# Mutating a nanobody against a Lokiarchaeota Roadblock/LAMTOR2 protein

The target is a Roadblock/LAMTOR2 domain-containing protein from Candidatus Lokiarchaeota archaeon.

Target sequence: MDSIQIEKLSKELIKLETVLGIIGIVLVNRNGLTITSRVPRTINEKKMGALAATMFEAMETAIEELNEDIINITVEYDEYQLVVMGATNQVILVTLIEYNIDLGITLIEVEETLNIIQDLIRDDKNVD

Starting nanobody, numbered sequentially along the chain: EVQLVESGGGLVQAGGSLRLSCVASGILIDDDVLAWYRQPPGNERDWVATIFLDLTMYADSVKGRFTVSRDNAKNTLYLQMNSLEPEDTATYYCWDNDREIWGQGTLVTVSS

The two are predicted to dock like this:
Amino acid sequence: MDSIQIEKLSKELIKLETVLGIIGIVLVNRNGLTITSRVPRTINEKKMGALAATMFEAMETAIEELNEDIINITVEYDEYQLVVMGATNQVILVTLIEYNIDLGITLIEVEETLNIIQDLIRDDKNVD
Amino acid sequence: EVQLVESGGGLVQAGGSLRLSCVASGILIDDDVLAWYRQPPGNERDWVATIFLDLTMYADSVKGRFTVSRDNAKNTLYLQMNSLEPEDTATYYCWDNDREIWGQGTLVTVSS
Repeated sequence: MDSIQIEKLSKELIKLETVLGIIGIVLVNRNGLTITSRVPRTINEKKMGALAATMFEAMETAIEELNEDIINITVEYDEYQLVVMGATNQVILVTLIEYNIDLGITLIEVEETLNIIQDLIRDDKNVD
Repeated sequence: EVQLVESGGGLVQAGGSLRLSCVASGILIDDDVLAWYRQPPGNERDWVATIFLDLTMYADSVKGRFTVSRDNAKNTLYLQMNSLEPEDTATYYCWDNDREIWGQGTLVTVSS
């Protein structure tokens, strides 16, 4: 993934960051390595990304026999929520959201961003 | 000064094994996200494996043959490579993802 694509992806994360209730966003490769992020300084995006990628991969493996796709994985804590979504077969979107926010409206914005990210990213290693 | 230094590369016959080491100095790698990459001759650098704490991920081409591990007491990342194939011939690099630094690389040559 080249620096022009990363810059375009970063701009989309900046737009998503303006949505009420979003604390942070990490775009991570399924290999556990962060592509780009928008997080407060108190959050280690590298470690959060690696954890999210590992969890998503483990869950995909666990349900492989069901022949189903994961829509998202949500982890709820006392004060926030972590939502993990597959963007492509190589890229995962991780969103940290305040617990007191209506997820219905917030997830609409996250899903719109996910669609844009999908259009910006092609799975070059599998096709090209 | 912060460095990652790989070692353990060499010439090995197909079906053989090698263990690579990546020693960190100037930093502690304790809970960093660490990775191995490889660059086959004349090709781009490819991801091999990632480790974070005890969690590991592998490229499909090396699953079941390679094992990544860490020894925090020695400040060292390892790659155990078994059942080596000629296609595994490459310069192997360690990567500290938190600090965004590369090692200098160690050459592995697998002969048929």

All structures and binding effects here are computed predictions, and none is an experimental finding.

1. Is the V33Y, N97Q candidate worth synthesizing for tighter binding? No, it is predicted to bind far worse than its parent, the starting design. In the parent, V33 in CDR1 sits against the target's K47 and A50, while N97 in CDR3 touches target L33 and makes a backbone hydrogen bond to K46. The candidate has no reliable placement. Both side chains grow, so crowding is plausible, but neither mutation can be singled out.

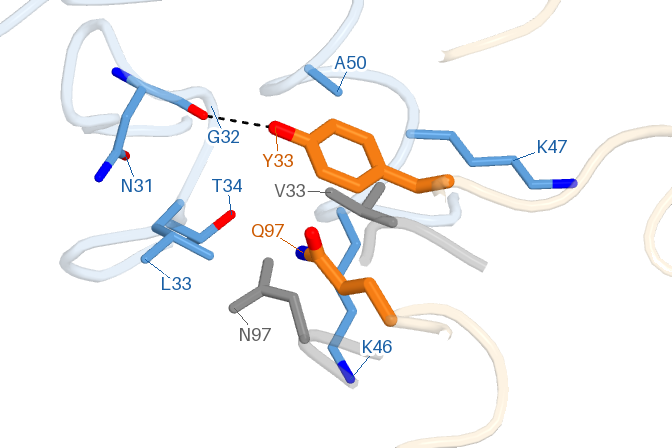
V33Y and N97Q near target L33, K46, K47 and A50, with old side chains in gray, new ones in orange and target residues in blue. In every panel, a dashed line is a polar contact in that particular model; the description keeps to bonds found in a majority of the models.

2. Would you keep L55R or drop it? Either way, predicted binding is about the same, so the parent stays. Arginine at this CDR2 position rests against the target's T54, as leucine does, and its charge finds no partner. Elsewhere, the nanobody's D31 loses its salt bridge to target K47, and V33 loses touch with that lysine, at no apparent net cost.

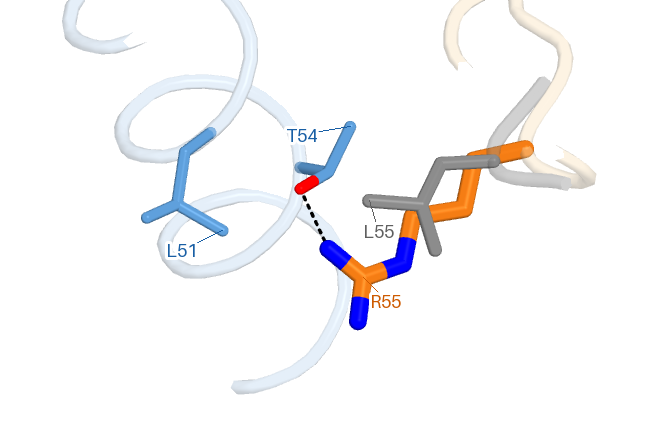
L55R beside target L51 and T54.

3. Which is predicted to bind more tightly, the D31Q, F52E candidate or the parent? The parent, by a wide margin. Its D31 in CDR1 forms a salt bridge with target K47, and its F52 in CDR2 covers K47, A50 and L51 on a target helix. The candidate removes one negative charge and puts another on a largely nonpolar patch. Either could hurt, and no dependable complex emerges to tell them apart.

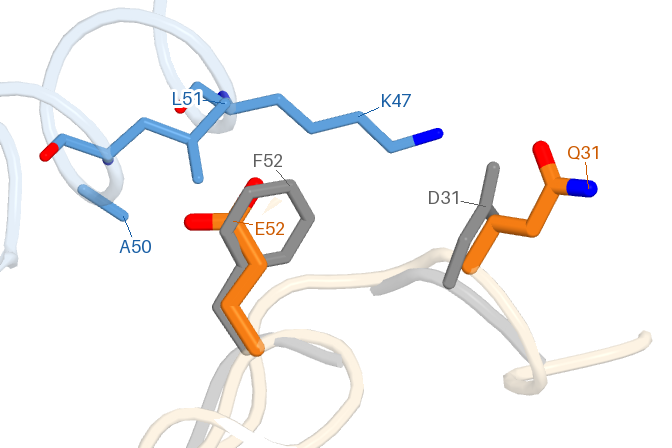
F52E and D31Q with target K47, A50 and L51.

4. Does combining M57R with N97S compromise binding? No, it is a predicted improvement, and this becomes the parent. The nanobody's M57 in CDR2 only nestles against target N31, G32 and A53. Arginine reaches the target's E57 for a salt bridge and hydrogen bonds to the backbone of R30 and A53. S97 gives up target L33 but keeps the backbone bond to K46, which the nanobody's V33 and D98 now also touch. The arginine's polar contacts are an appealing explanation, though serine may share the credit.

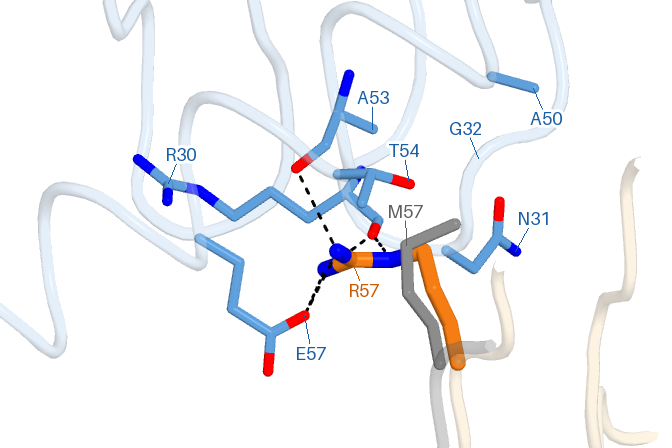
M57R among target R30, N31, A53 and E57.

5. Is D31N with F52P expected to bind less well than the parent? Yes, far weaker binding is predicted. In this parent, D31 touches target K47 and makes a backbone hydrogen bond to it, while F52 still covers K47, A50 and L51. Asparagine removes a charge, and proline both removes the aromatic ring and constrains the CDR2 backbone. The candidate cannot be placed with confidence, and the blame cannot be divided.

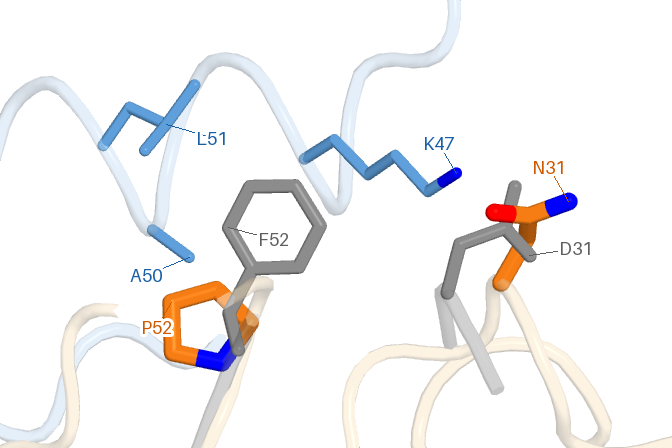
F52P and D31N near target K47, A50 and L51.

6. Is S97Y harmful or helpful to the complex? Very harmful, according to the prediction. The parent's S97 holds target K46 through a backbone hydrogen bond, which needs no large side chain. With tyrosine there is no trustworthy binding position. Its ring may be hard to accommodate where CDR3 comes so close to the target.

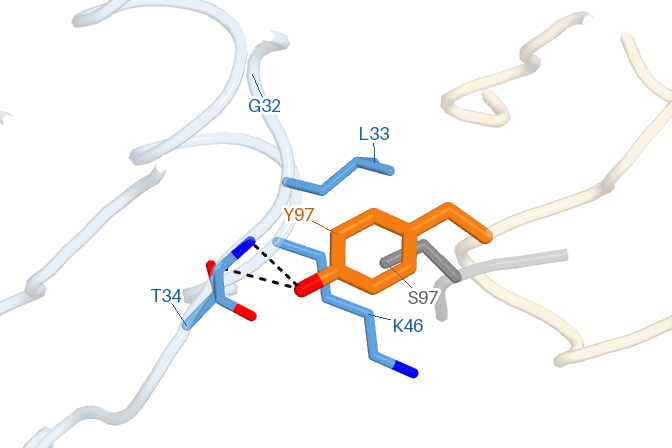
S97Y beside target L33, T34 and K46.

7. Is D98E worth making if the goal is tighter binding? Yes, it is predicted to bind better, and it is carried forward. D98 in CDR3 hydrogen bonds to target N44, touches K46 and forms a salt bridge with K47. Glutamate keeps all of this and also lies against K47, suggesting that the extra methylene lets the same charge fit the lysines better. The gain comes even though the nanobody's D32 loses its own salt bridge to K47.

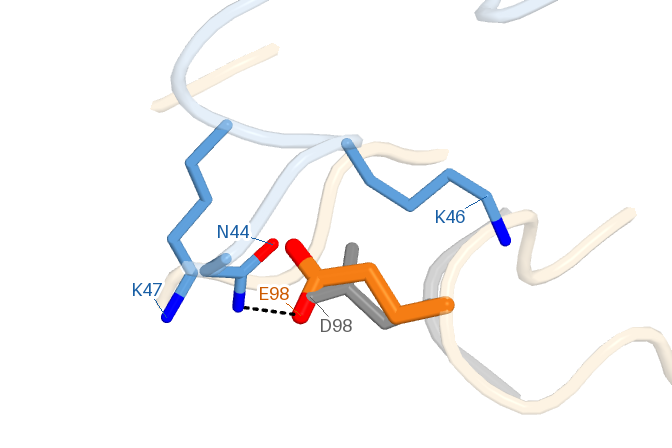
D98E with target N44, K46 and K47.

8. Would you keep or drop F52E on its own? Drop it; predicted binding suffers badly. Glutamate still touches target A50 and hydrogen bonds to the backbone of L51, but loses phenylalanine's nonpolar contact with K47 and L51. The nanobody's R57 picks up target A53 and T54, while its V33 lets go of K46. A hydrogen bond seems a poor trade for a ring covering the helix.

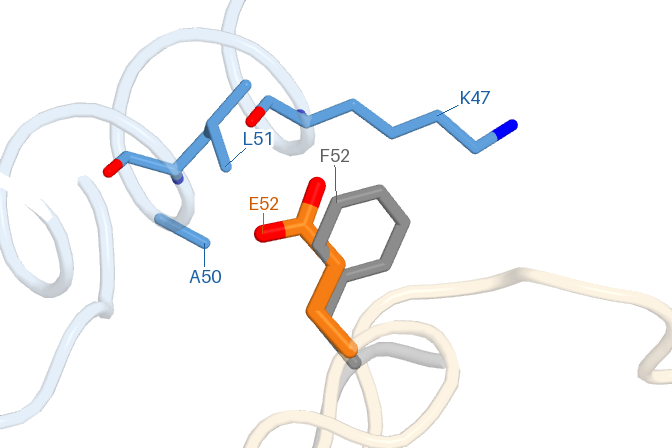
F52E against target K47, A50 and L51.

9. Between F52D and the parent, which is expected to bind more tightly? The prediction strongly favors the parent. Aspartate has even less carbon than glutamate to replace the ring's contact with target K47, A50 and L51, and no convincing complex forms. An acid might look sensible near a lysine, but this position appears to use the lysine's hydrocarbon stem more than its charge.

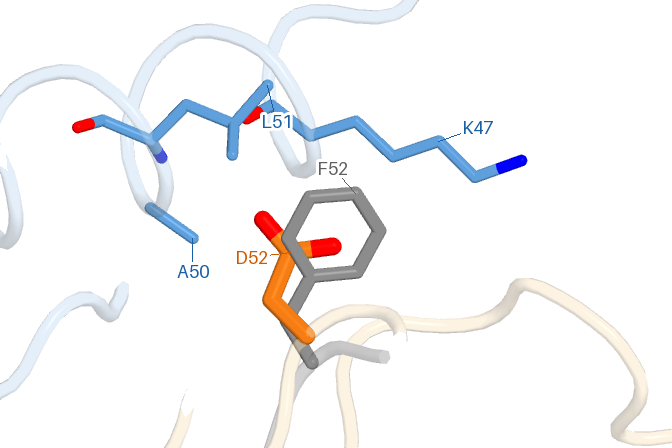
F52D near target K47, A50 and L51.

10. Does E98A compromise binding relative to the parent? Yes, severely, in the model. The parent's E98 hydrogen bonds to target N44, lies along K46 and K47, and pairs with the charge of K47. Alanine has neither the reach nor the carboxylate for that job, and the candidate finds no reliable position. The glutamate looks like an anchor, although this mutation cannot separate its length from its charge.

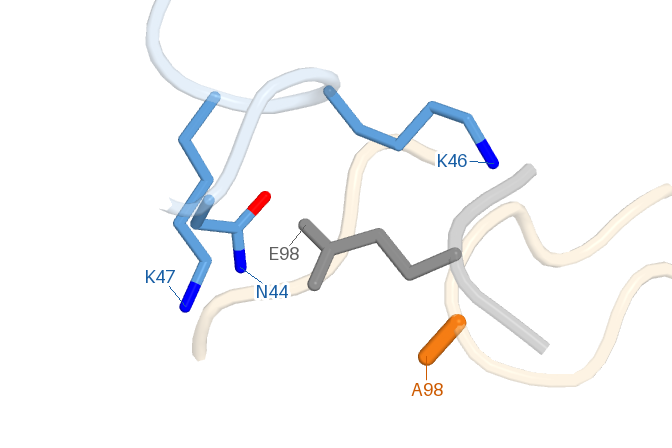
E98A laid onto the parent's pose, with target N44, K46 and K47.

11. Is D31Q with R57N predicted to bind less well than the parent? Yes, much weaker binding is expected. At nanobody position 31, a salt bridge to target K47 gives way to a backbone hydrogen bond. At position 57, asparagine hydrogen bonds to target T54 but loses arginine's links to R30, N31 and E57. Both mutations exchange a charge pair for a neutral bond, so either or both may be responsible.

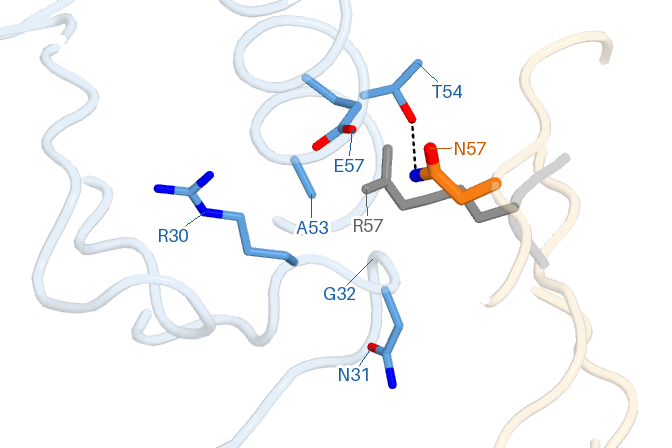
R57N among target R30, N31, T54 and E57.

12. Does S97P help or harm the complex? It is predicted to do a great deal of harm. Proline touches target K46 but loses serine's backbone hydrogen bond to it. The nanobody's E98 also stops lying against K46 and K47, and its E100 loses a salt bridge to K46. Proline has no backbone NH and restricts the chain's shape, so it probably unsettles this whole stretch of CDR3.

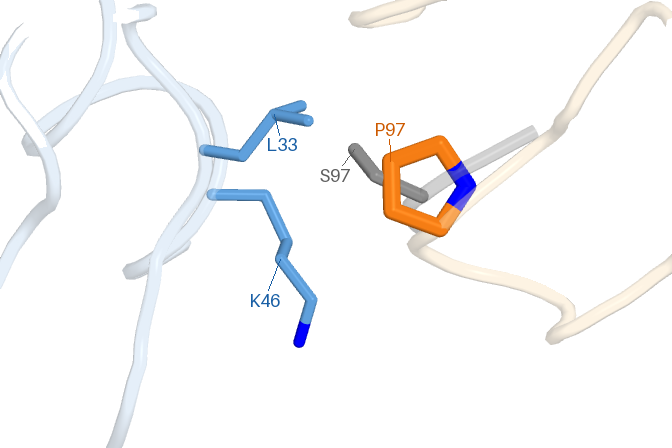
S97P beside target L33 and K46.

13. Is the S97Y, E100D candidate worth synthesizing? No, its predicted binding is far worse. Tyrosine keeps the backbone bond to target K46, touches L33 and K46, and hydrogen bonds to T34. The shorter D100 in CDR3, however, loses the K46 salt bridge and makes no lasting contact. The nanobody's K63 gains a salt bridge to target E57, while its D31 loses the one to K47 and its A35 leaves target L33. New contacts evidently need not mean a better fit. Since S97Y also fares poorly alone, the cost of E100D is unclear.

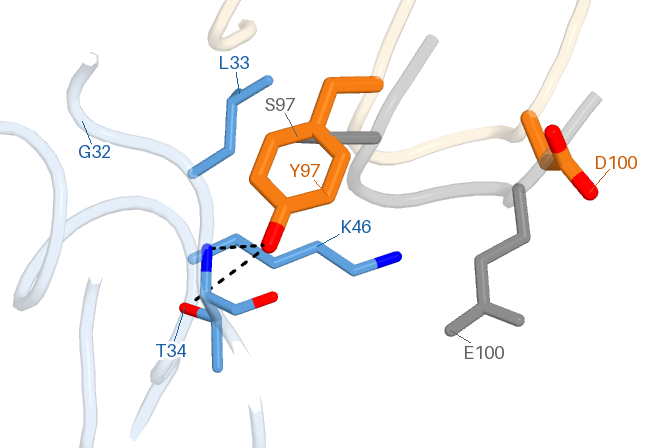
S97Y and E100D with target L33, T34 and K46.

14. Would you keep V33Y as a single mutation? Drop it; the modelled binding is much weaker. The parent's valine fits against target K46, K47 and A50, and the tyrosine version has no dependable placement. The likely problem is too little room against the helix, which could also account for the first candidate's result.

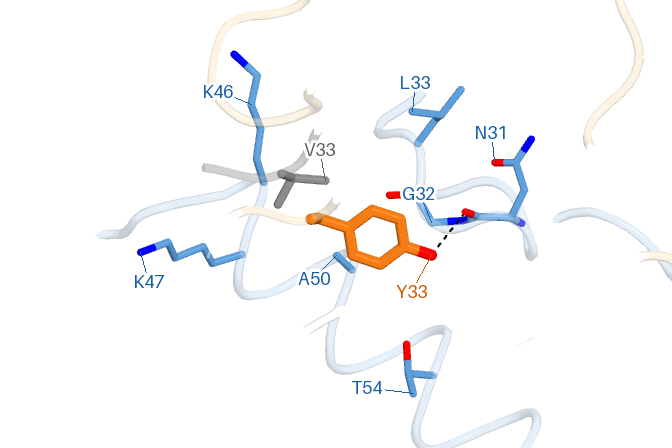
V33Y near target K46, K47 and A50.

15. Which holds the target more tightly, F52N or the parent? The parent is predicted to, by a long way. Asparagine retains contact with target A50 but loses phenylalanine's contact with K47 and L51. Because it is neutral, negative charge cannot be the whole problem at this position. What the asparagine, aspartate and glutamate candidates share is the loss of a broad nonpolar surface.

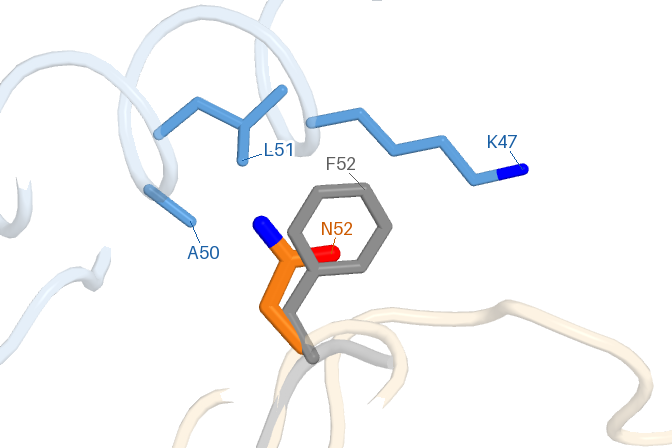
F52N against target K47, A50 and L51.

16. Does V33T compromise binding? Yes, the predicted loss is large. Valine sits snugly against target K46, K47 and A50, whereas threonine only grazes G32, L33 and A50. The nanobody's R57 gains contact with target A53, without making up the difference. Threonine is nearly valine's shape, with a hydroxyl in place of a methyl, so the site seems sensitive to polarity as well as size.

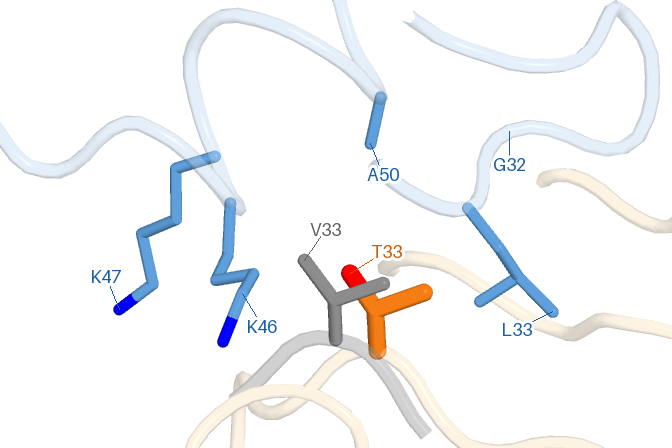
V33T among target G32, L33, K46, K47 and A50.

17. Is L55W expected to bind less well than the parent? No, better binding is predicted, and it becomes the new parent. Leucine touches only target T54. Tryptophan spreads across A53 and T54 on the helix and N31 and G32 in the nearby loop, and its indole NH can supply the new hydrogen bond to target E57. That wider coverage probably explains the gain, which comes despite the nanobody's V33 losing touch with K46.

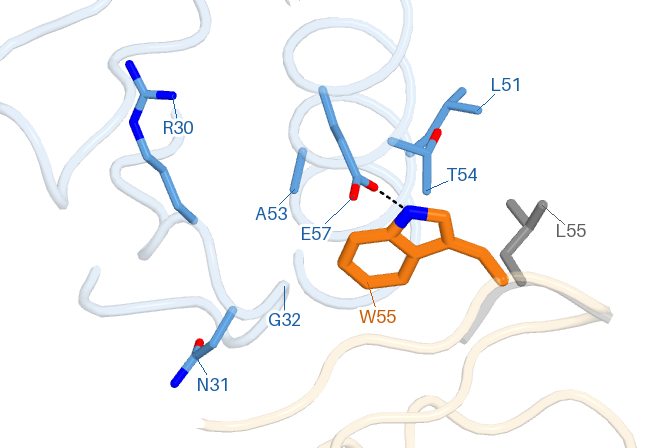
L55W with target N31, G32, A53, T54 and E57.

18. Is F52L with E98L harmful or helpful? Very harmful, the model suggests. Leucine keeps nanobody position 52 nonpolar but replaces the flat ring over target K47, A50 and L51. At position 98 it can make neither the hydrogen bond to N44 nor the salt bridge to K47. No credible complex results, and with both changed together, we cannot tell whether leucine alone would serve at 52.

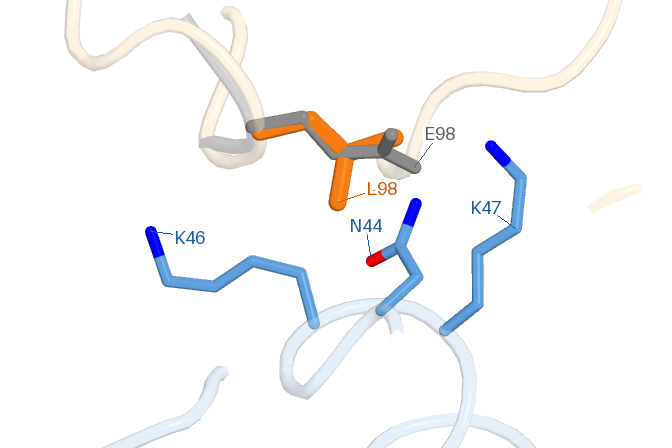
E98L laid onto the parent's pose, with target N44, K46 and K47.

19. Is W55I worth synthesizing for tighter binding? No, it is predicted to bind worse, so tryptophan stays. Isoleucine touches only target T54, giving up N31, G32, A53 and the hydrogen bond to E57. A new contact between the nanobody's T50 and target L33 does not compensate. Being hydrophobic seems insufficient here without the indole's breadth and hydrogen bond donor.

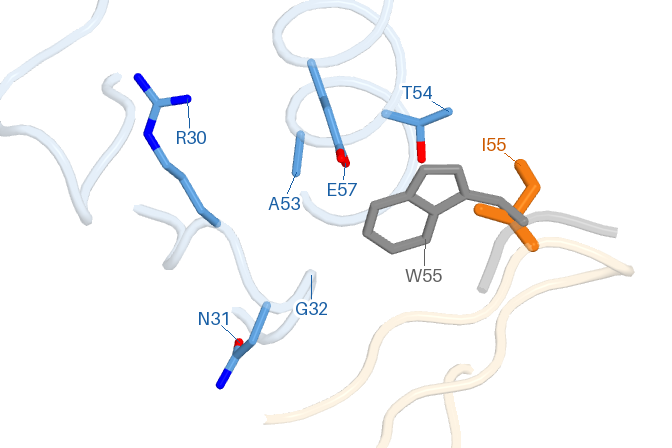
W55I among target N31, G32, A53, T54 and E57.

The best design overall is candidate 17, which carries L55W, M57R, N97S and D98E. It is predicted to bind far better than the starting nanobody, with a confidently modelled interface.

Final sequence: EVQLVESGGGLVQAGGSLRLSCVASGILIDDDVLAWYRQPPGNERDWVATIFLDWTRYADSVKGRFTVSRDNAKNTLYLQMNSLEPEDTATYYCWDSEREIWGQGTLVTVSS

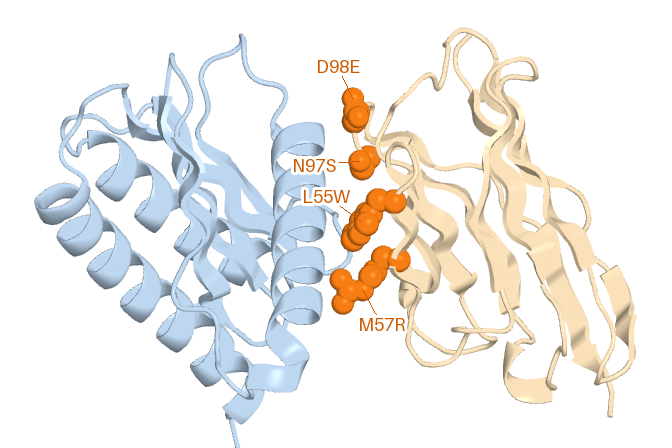
The final complex, with the target in pale blue, the nanobody in pale orange and the side chains that differ from the start as orange spheres.

So what does this target want? Around its K46 and K47, the predictions favor acids from the binder: D31 and E98 pair with K47, and E100 with K46. The evidence is clearest at 98, where glutamate outperforms both aspartate and alanine. Next door, serine at 97 works in the best design, keeping a backbone hydrogen bond to K46.

Over the target's K47, A50 and L51, the predictions favor nonpolar cover, with a compact valine at binder position 33 and phenylalanine at 52. Toward the target's E57, they favor tryptophan at 55 to span helix and loop, and arginine at 57 to supply a positive charge, though arginine's benefit is only seen alongside other changes. The binder's A35, Y37, W47 and T50 meet the target loop at N31 and L33 and remain untested.

The predictions argue against small polar or acidic residues at 52, tyrosine or threonine at 33, tyrosine or proline at 97, and stripping the carboxylate from 98.